# Mutating a nanobody against a Cytophagales head decoration protein

The target is a head decoration protein from Cytophagales.

Target sequence: MKLLTNNNGEIEEVAPITQSTGASDASKAVQTDASGKLDASLLPTGIGADVVAIQASEALAAGDLVNIYNNAGIPSVRKAIATGPGTKAHGYVIAGVASGALANVYFDDSNNQVSGLTAGEQFLSATQAGKTTGAAPTAAGQIVQKVGVATSATTLHVNVGPAIKLA

Starting nanobody (VHH), numbered sequentially along the chain: QVQLVESGGGLVQPGGSLRLSCAASGSFRRILSVGWYRQAPGEQRESVASMFINGITLYADSVKGRFTISRDNAKNTVALQMNSLKPEDTAVYYCHARLLGSLGYEQYWGQGTQVTVSS

Modelled complex:
């Protein structure tokens, strides 16, 4: 989409912005993104969900539950898995992220990038990294961590709880 | 503009303790994450401890159980309590913050404070 604008007395076409880098983007027209939404960078602080950009140490898929950890001196994010306390879930991503790229990590609200869920309480999976399961893990050394409630097969309302290590 | 100012470094004997402090000043809307990095001579800078907006903390394996990051929201300060210090902890310690400022997402570094643990 293009708009007409006056640039120092000259009429020219410009594309509206889909994200802001700060004051250098002041007084610009905005447009929705490919999903029909506004990017978080266009919103004032305190509007929208809390989000933190963290480098992904592996590729992440949309909807993955993620573990934030210190990766040999580099704060990083990886898929969470209930195989032990060190890989518990902290949040989730809503878009695929390549290894080495910054991931936007969300900590609560609705994750609509999931599929195949049974409505009800969801726990971090011990067998499928980044995924949830309706039945808590049972093996010694694994963790039980409630991560939210599935409100449909494709929507998880995320609210991560404490991780409890099984004996 | 945002400034990060570290304090609390110095010389300490092995087994001793130090408390580093980092004060943030300037114009910003929200602190997204804060933390401490360190760099020994000839080494790359490494994250020692981090705290994110939702209270999640991370520690390097080499400092877990000995170092504690904490935040005073009223004073916009973050501290690193370093206990049971070892010669391997000798380094320049840098405060780091990722902020939502007037120019969008920004990151800042302090100038560093020297910590020396004599063997």
């Amino acid at each position: 989409m293009k708009l007409l604008t006056n640039n120092n007395g000259e009429i020219e076409e410009v594309a509206p912005i889909t994200q802001s880098t700060g004051a250098s983007d002041a007084s610009k027209a905005v447009q929705t993104d490919a999903s029909g939404k506004l990017d978080a960078s266009l919103l004032p602080t305190g509007i929208g969900a809390d989000v933190v950009a963290i480098q992904a140490s592996e590729a992440l898929a949309a909807g993955d539950l993620v573990n934030i950890y210190n990766n040999a001196g580099i704060p990083s994010v990886r898929k969470a898995i209930a195989t032990g306390p060190g890989t518990k879930a902290h949040g989730y991503v809503i878009a695929g992220v390549a290894s080495g790229a910054l991931a936007n990590v969300y900590f609560d609200d609705s994750n609509n990038q999931v599929s195949g869920l049974t409505a009800g309480e969801q726990f971090l999976s011990a067998t499928q990294a980044g995924k949830t399961t309706g039945a808590a893990p049972t093996a010694a050394g694994q963790i039980v961590q409630k991560v939210g409630v599935a409100t449909s097969a494709t929507t998880l309302h995320v609210n991560v709880g404490p991780a409890i290590k099984l004996a | 503009q945002v400034q990060l100012v570290e304090s609390g470094g110095g010389l300490v004997q092995p087994g001793g303790s130090l408390r580093l402090s980092c004060a943030a000043s300037g114009s910003f809307r929200r602190i997204l994450s804060v933390g401490w990095y360190r760099q020994a001579p000839g080494e790359q800078r490494e994250s020692v401890a981090s705290m994110f907006i939702n209270g999640i903390t991370l520690y390097a394996d080499s400092v877990k159980g000995r170092f504690t990051i904490s935040r005073d929201n009223a004073k916009n300060t973050v501290a690193l309590q370093m206990n049971s210090l070892k010669p391997e902890d000798t380094a320049v310690y840098y405060c780091h913050a990722r902020l939502l400022g007037s120019l969008g997402y920004e990151q800042y570094w302090g100038q560093g404070t020297q910590v020396t643990v004599s063997s």

All structures here are predicted, and each effect on binding is computed from those models rather than measured.

## Glycine in place of Arg98

With glycine in place of Arg98 in CDR3, the nanobody is a better predicted binder. The arginine only grazes the target's Ala53, and glycine makes no consistent contact, but other binder residues close in. Tyr105 settles against the target's strand residues Val52 and Ala53, and Leu32 reaches its Asp50, although framework Ser47 gives up a hydrogen bond to the target's Asn70. Removing a long, charged side chain probably leaves room for a closer fit. This mutant becomes the parent sequence.

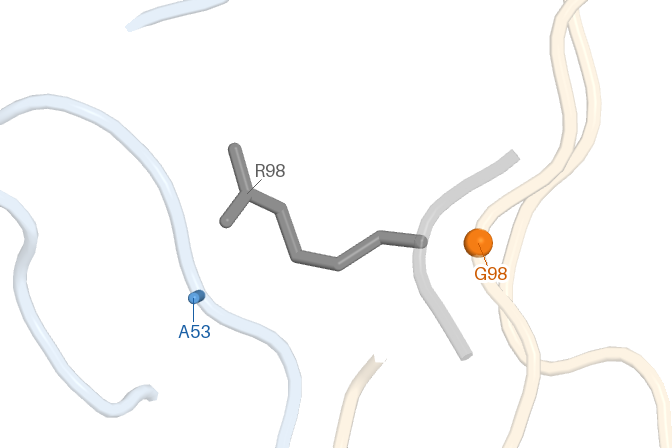
Glycine in place of Arg98 near the target's Ala53, with the old side chain in gray, the new residue in orange and the target in blue. Only one of the repeated predictions is pictured each time, with dashes for its possible hydrogen bonds; the discussion ignores those that don't recur across predictions.

## Lysine in place of Arg30, alanine in place of Gly104

Putting lysine in place of Arg30 in CDR1 and alanine in place of Gly104 in CDR3 leaves predicted affinity about the same. Lysine keeps the positive charge and the salt bridge to the target's Asp50, and neither residue at 104 has a lasting contact. Neither mutation is kept.

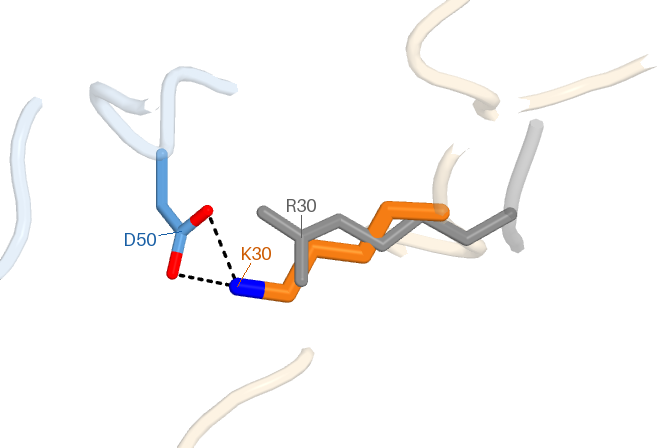
Lysine in place of Arg30, with the target's Asp50.

## Tyrosine in place of Ile56, leucine in place of Tyr105

The mutant with tyrosine in place of Ile56 in CDR2 and leucine in place of Tyr105 in CDR3 ranks far lower. In the parent, Ile56 rests against the target's His90, and Tyr105 covers its Val52 and Ala53. The mutant cannot be placed reliably, so there are no new contacts to interpret. Added bulk at 56, the loss of the ring at 105, or both could be responsible.

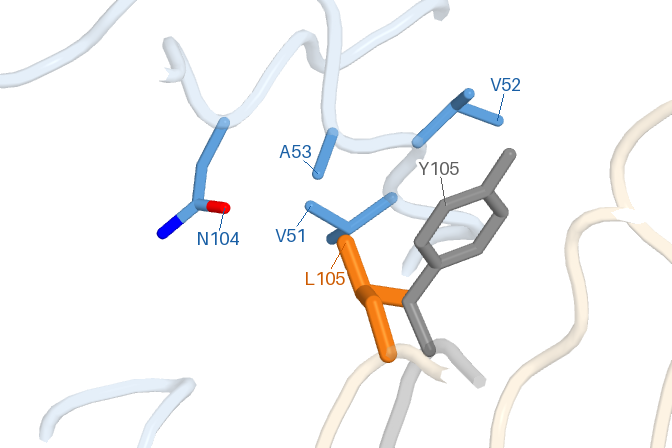
Leucine in place of Tyr105, overlaid on the parent's pose near the target's Val51, Val52 and Ala53.

## Tyrosine in place of Ile53

Predicted affinity decreases with tyrosine in place of Ile53 in CDR2. Isoleucine lies against the target's Asp50, while tyrosine keeps that contact and also reaches the target's Phe107. The contacts do not explain the drop, and they show that touching more of the target need not improve a design. Ile53 stays.

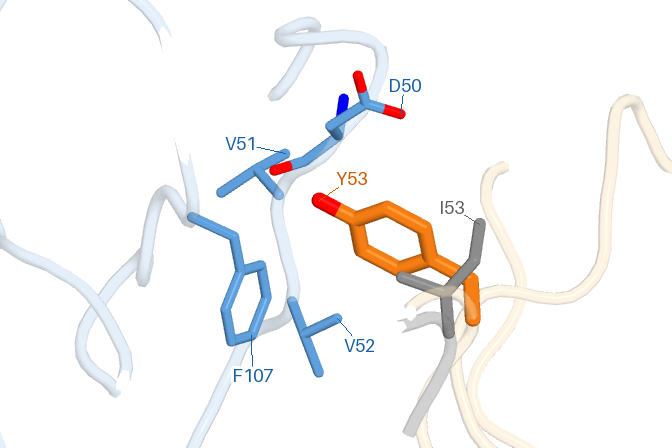
Tyrosine in place of Ile53, with the target's Asp50, Val51, Val52 and Phe107.

## Arginine in place of Leu58

Arginine in place of Leu58 in CDR2 is strongly disfavored by the calculation. Leucine sits against the target's Ile68, Tyr69 and Asn70, a stretch of strand with no acidic side chain. With arginine, the prediction finds no dependable arrangement of the complex. A likely reason is that a long, charged group replaces snug nonpolar packing and has no opposite charge to pair with. The parent keeps its leucine.

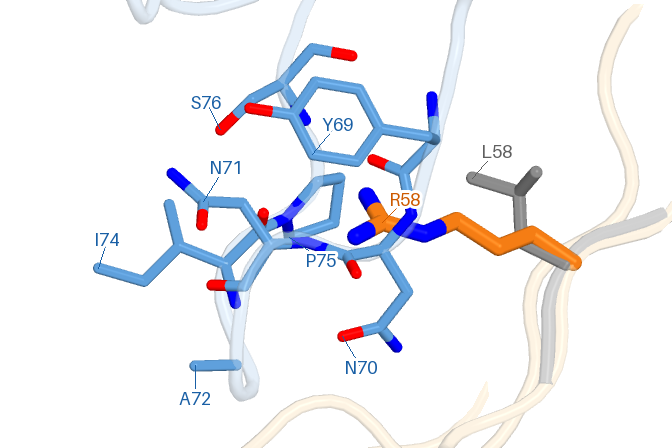
Arginine in place of Leu58, overlaid on the parent's pose near the target's Tyr69, Asn70 and Pro75.

## Arginine in place of Asn54

The calculation favors arginine in place of Asn54 in CDR2. Asparagine just brushes the target's Phe107. Arginine lies against that ring and forms salt bridges with the target's Asp50 and Asp108, both in loops. Binder Leu32 loses its contact with Asp50, but the charge pairing appears to outweigh this. Unlike position 58, this site offers arginine acidic partners as well as a surface for its long stem. The mutant is the new parent sequence.

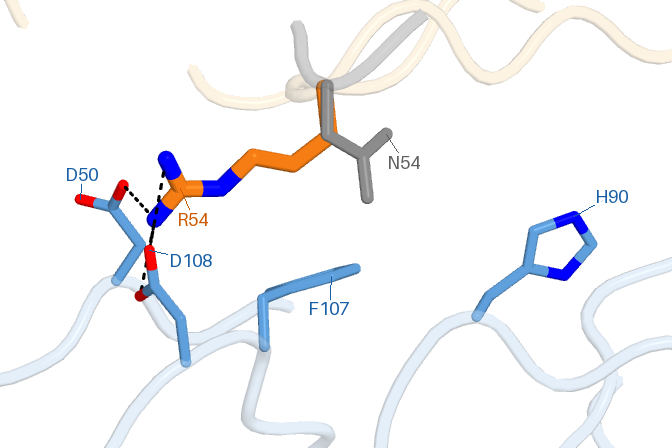
Arginine in place of Asn54, with the target's Asp50, His90, Phe107 and Asp108.

## Lysine in place of Arg30, proline in place of Leu100

Combining lysine in place of Arg30 in CDR1 with proline in place of Leu100 in CDR3 increases predicted affinity. In this parent, Arg30 no longer pairs with the target's Asp50 and only skims its Thr45. Lysine restores the salt bridge, and binder Leu32 returns to Asp50 too. Neither leucine nor proline at 100 holds a contact, though proline might help by stiffening the loop.

Lys30 made no clear difference earlier, but that was in another parent and with another companion mutation, so neither change can take the credit alone. Both are carried into the parent sequence.

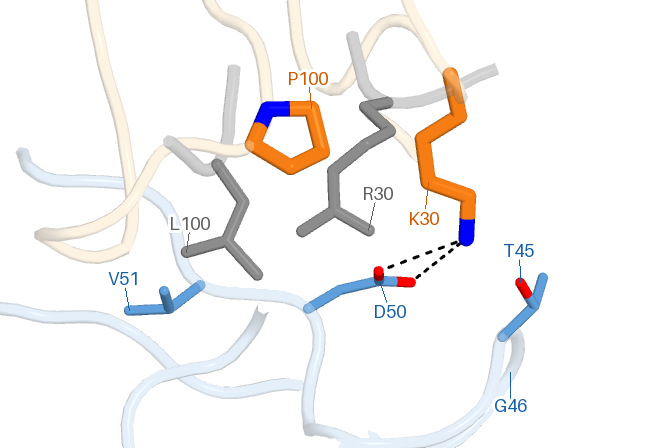
Lysine in place of Arg30 and proline in place of Leu100, with the target's Thr45, Gly46, Asp50 and Val51.

## Tryptophan in place of Tyr105

Tryptophan in place of Tyr105 in CDR3 gives a poorer predicted binder. Tyrosine spans the target's Val52 and Ala53, whereas tryptophan holds on to Val52 alone. Elsewhere on the binder, Pro100 meets the target's Thr45 and Leu32 leaves its Asp50. The larger double ring seems to fit this patch of strand less well, and the tyrosine is retained.

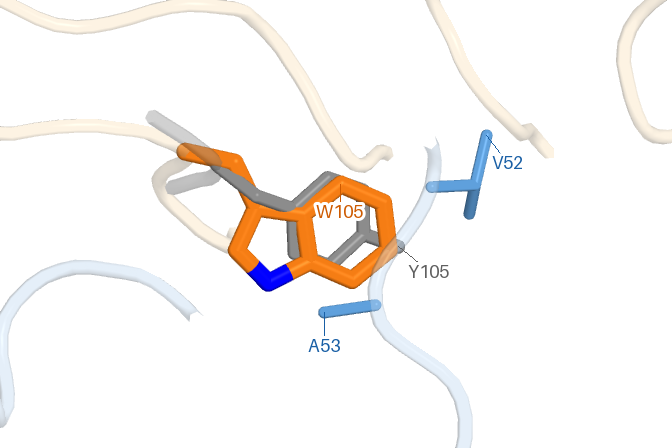
Tryptophan in place of Tyr105, with the parent overlaid on the mutant's pose beside the target's Val52 and Ala53.

## Tryptophan in place of Leu32

With tryptophan in place of Leu32 in CDR1, the design ranks lower. Leucine touches the target's Asp50. Tryptophan instead lies along its Val51, Val52 and Ala53 and hydrogen-bonds to the Val51 backbone. Binder Ile56 also gains the target's Ile68, while framework Glu46 parts from its Gly73. The new contacts look attractive and offer no clear reason for the decline, though leucine's fit beside Asp50 may be worth more. The mutation is dropped.

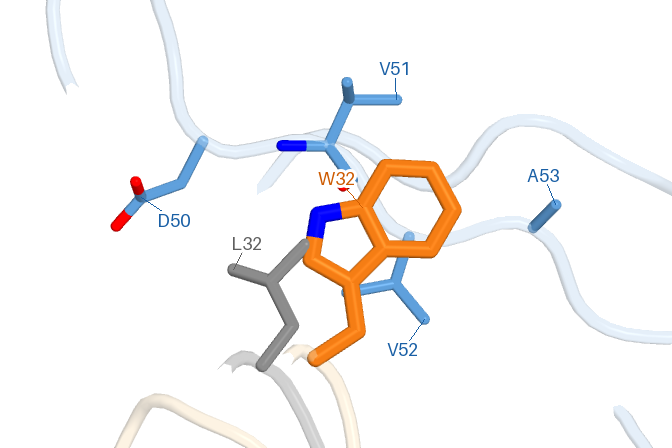
Tryptophan in place of Leu32, with the target's Asp50, Val51, Val52 and Ala53.

## Isoleucine in place of Leu32

Isoleucine in place of Leu32 is also disfavored by the calculation. It preserves the contact with the target's Asp50 and adds Val52, so losing Asp50 cannot be the common explanation for both mutants at this position. Isoleucine is the same size as leucine but branches closer to the backbone. Shape may therefore matter here in a way the contacts do not reveal, and Leu32 remains.

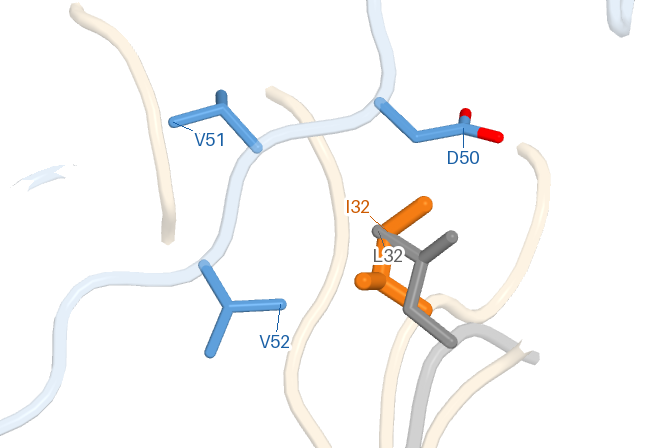
Isoleucine in place of Leu32, with the target's Asp50, Val51 and Val52.

## Asparagine in place of Gly104

Predicted affinity is essentially unchanged by asparagine in place of Gly104 in CDR3. Glycine makes only glancing contact with the target's Val51, and asparagine is similarly loose against Val51 and the target's own Asn104. As the earlier alanine mutant suggested, there seems to be room for a modest side chain but little for it to grip. The parent sequence is left as it is.

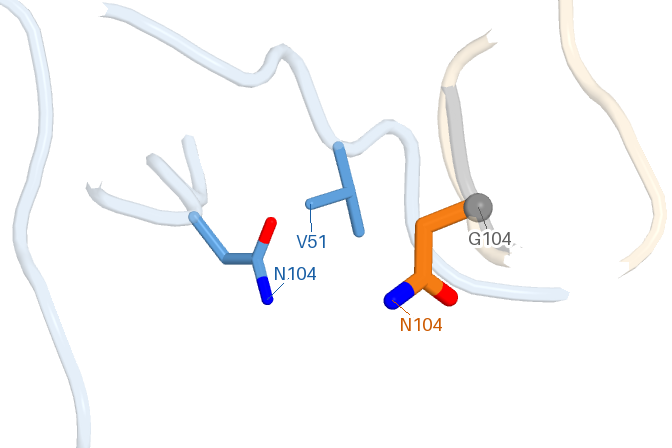
Asparagine in place of Gly104, with the parent overlaid on the mutant's pose near the target's Val51 and Asn104.

## Tyrosine in place of Ile53, isoleucine in place of Tyr105

Tyrosine in place of Ile53 in CDR2, together with isoleucine in place of Tyr105 in CDR3, makes a much poorer predicted binder. Tyr53 keeps the parent's contacts with the target's Asp50 and Phe107 and adds a hydrogen bond to Asp50. However, neighboring Arg54 loses both its Asp50 salt bridge and its hold on Phe107, and Leu32 also comes away from Asp50. At 105, isoleucine touches the target's Ala53 but misses Val52.

Tyr53 may be competing with Arg54 for the same partners, although it also ranked lower before that arginine was present. The loss cannot be divided between the two mutations, and neither is kept.

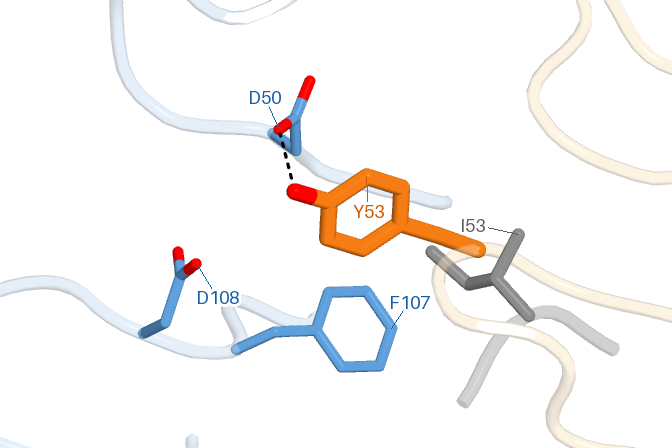
Tyrosine in place of Ile53, with the target's Asp50, Phe107 and Asp108.

## Alanine in place of Tyr105

Predicted affinity decreases sharply with alanine in place of Tyr105. Alanine still touches the target's Val52 and Ala53 and even adds Val51, while binder Arg29 gains the target's Ala40 and Leu32 gains its Val51. The contacts alone would not suggest such a fall. Presumably a methyl group, however close it comes, buries far less surface than an aromatic ring. Tyr105 stays in the parent.

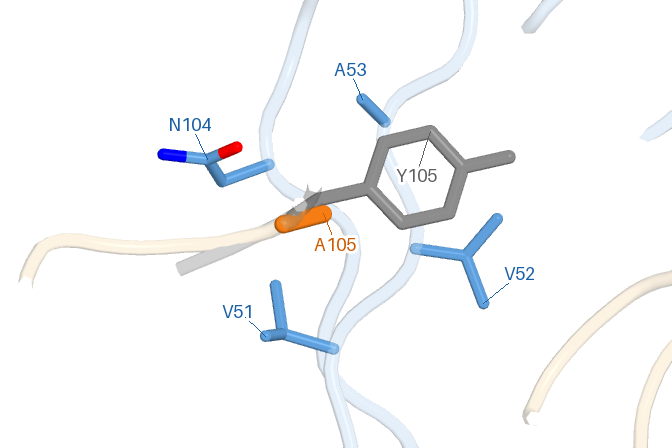
Alanine in place of Tyr105, with the parent overlaid on the mutant's pose near the target's Val51, Val52 and Ala53.

## Lysine in place of Arg54

The mutant with lysine in place of Arg54 in CDR2 ranks about level with the parent. Lysine still lies against the target's Phe107 and pairs with its Asp108, but it lacks arginine's salt bridge to Asp50. That bridge appears dispensable in this parent, which also has Lys30 to pair with Asp50. A long, positive side chain reaching Phe107 and Asp108 seems to be the main requirement. Arg54 is retained.

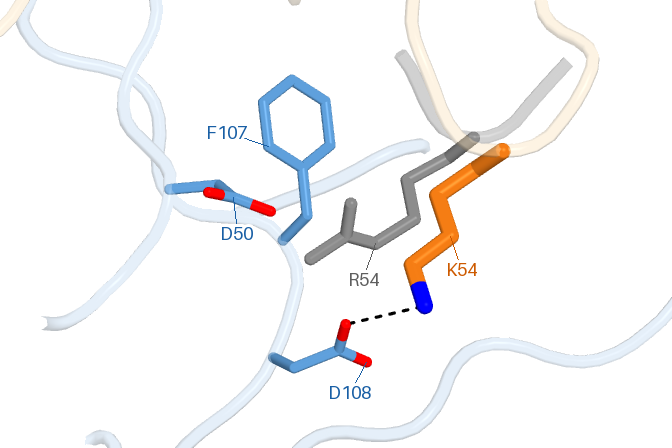
Lysine in place of Arg54, with the target's Asp50, Phe107 and Asp108.

## Proline in place of Gly104

The calculation strongly disfavors proline in place of Gly104 in CDR3. The faint contact with the target's Val51 disappears, and the nanobody shifts on the target. Binder Lys30 and Leu32 both leave Asp50, with Leu32 moving to the target's Pro75. In the framework, Tyr37 trades Pro75 for Gly73, and Ser47 regains a hydrogen bond to Asn70.

Since alanine and asparagine were tolerated, the trouble is probably proline's restricted backbone, directly before Tyr105. The parent keeps its glycine.

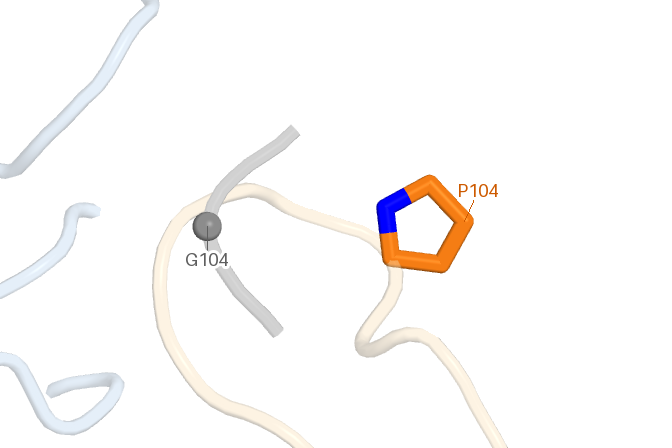
Proline in place of Gly104, with the parent overlaid on the mutant's pose and no target residue near enough to draw.

## Aspartate in place of Arg29, leucine in place of Phe52

With aspartate in place of Arg29 in CDR1 and leucine in place of Phe52 in CDR2, the design ranks much lower. Position 29 only grazes the target's Thr45 with either charge. Phe52 spans the target's hydrophobic Val52, Ile54 and Ile68, but leucine reaches just Ile68, and binder Leu58 loses the target's Asn70. The reduced hydrophobic coverage is a plausible cause, though the charge reversal is not tested separately and may contribute. Both mutations are discarded.

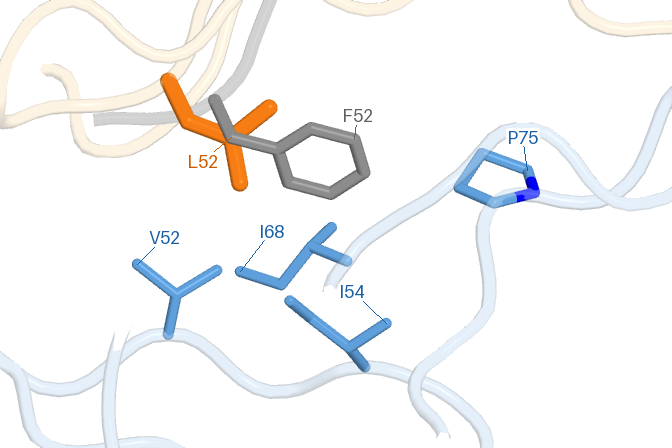
Leucine in place of Phe52, with the target's Val52, Ile54, Ile68 and Pro75.

## Phenylalanine in place of Tyr105

Phenylalanine in place of Tyr105 in CDR3 is neither favored nor disfavored by the calculation. It covers the target's Val52 and Ala53 just as tyrosine does. Taken with the tryptophan and alanine mutants, this suggests that a single aromatic ring is what fits and that the hydroxyl adds little. The parent sequence stands.

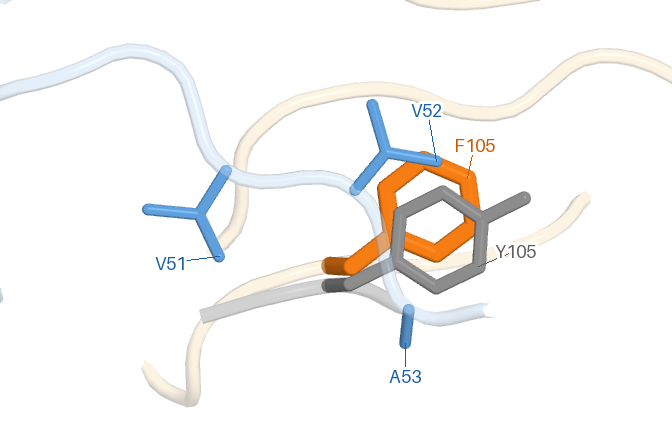
Phenylalanine in place of Tyr105, with the target's Val51, Val52 and Ala53.

## The final design and what the predictions favor

The best design overall has lysine in place of Arg30, arginine in place of Asn54, glycine in place of Arg98 and proline in place of Leu100. It is a far better predicted binder than the starting nanobody, and its interface is modelled with confidence.

Final sequence: QVQLVESGGGLVQPGGSLRLSCAASGSFRKILSVGWYRQAPGEQRESVASMFIRGITLYADSVKGRFTISRDNAKNTVALQMNSLKPEDTAVYYCHAGLPGSLGYEQYWGQGTQVTVSS

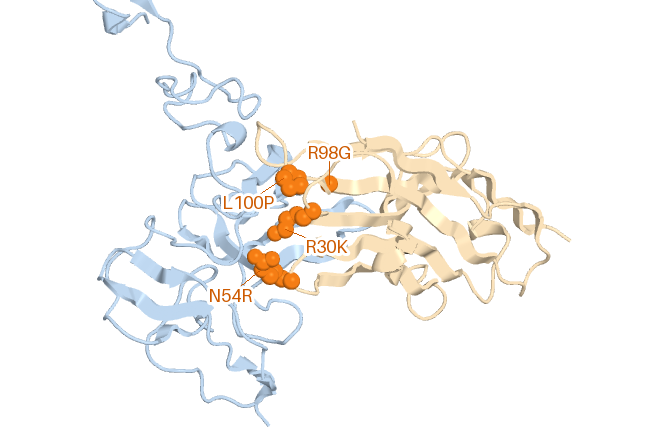
The whole final complex, with the target in pale blue, the nanobody in pale orange and the side chains that differ from the start as orange spheres.

The predictions favor nonpolar side chains of the right shape on the target's strands. Binder position 105 wants tyrosine or phenylalanine over Val52 and Ala53, and glycine at 98 seems to let that ring settle. Phe52 covers the target's Val52, Ile54 and Ile68, Leu58 lies along Ile68 to Asn70, and Ile56 meets His90 and Phe107. The evidence for keeping Phe52 and Ile56 is less direct, since each was changed only alongside another residue. Framework Tyr37, Glu46 and Ser47, never mutated here, complete the interface around the target's Asn70, Gly73 and Pro75.

At the target's acidic loops, the predictions favor positive charge. Arginine or lysine at binder position 54 reaches Asp108 and Phe107, while Lys30 pairs with Asp50, flanked by Leu32 and Ile53.

The changes to avoid, by these calculations, are arginine at 58, proline at 104, tyrosine at 53, tryptophan or isoleucine at 32, and a much smaller or larger side chain at 105. Several of these add contacts and still rank lower, so a well-matched shape or charge appears to matter more than reaching additional target residues.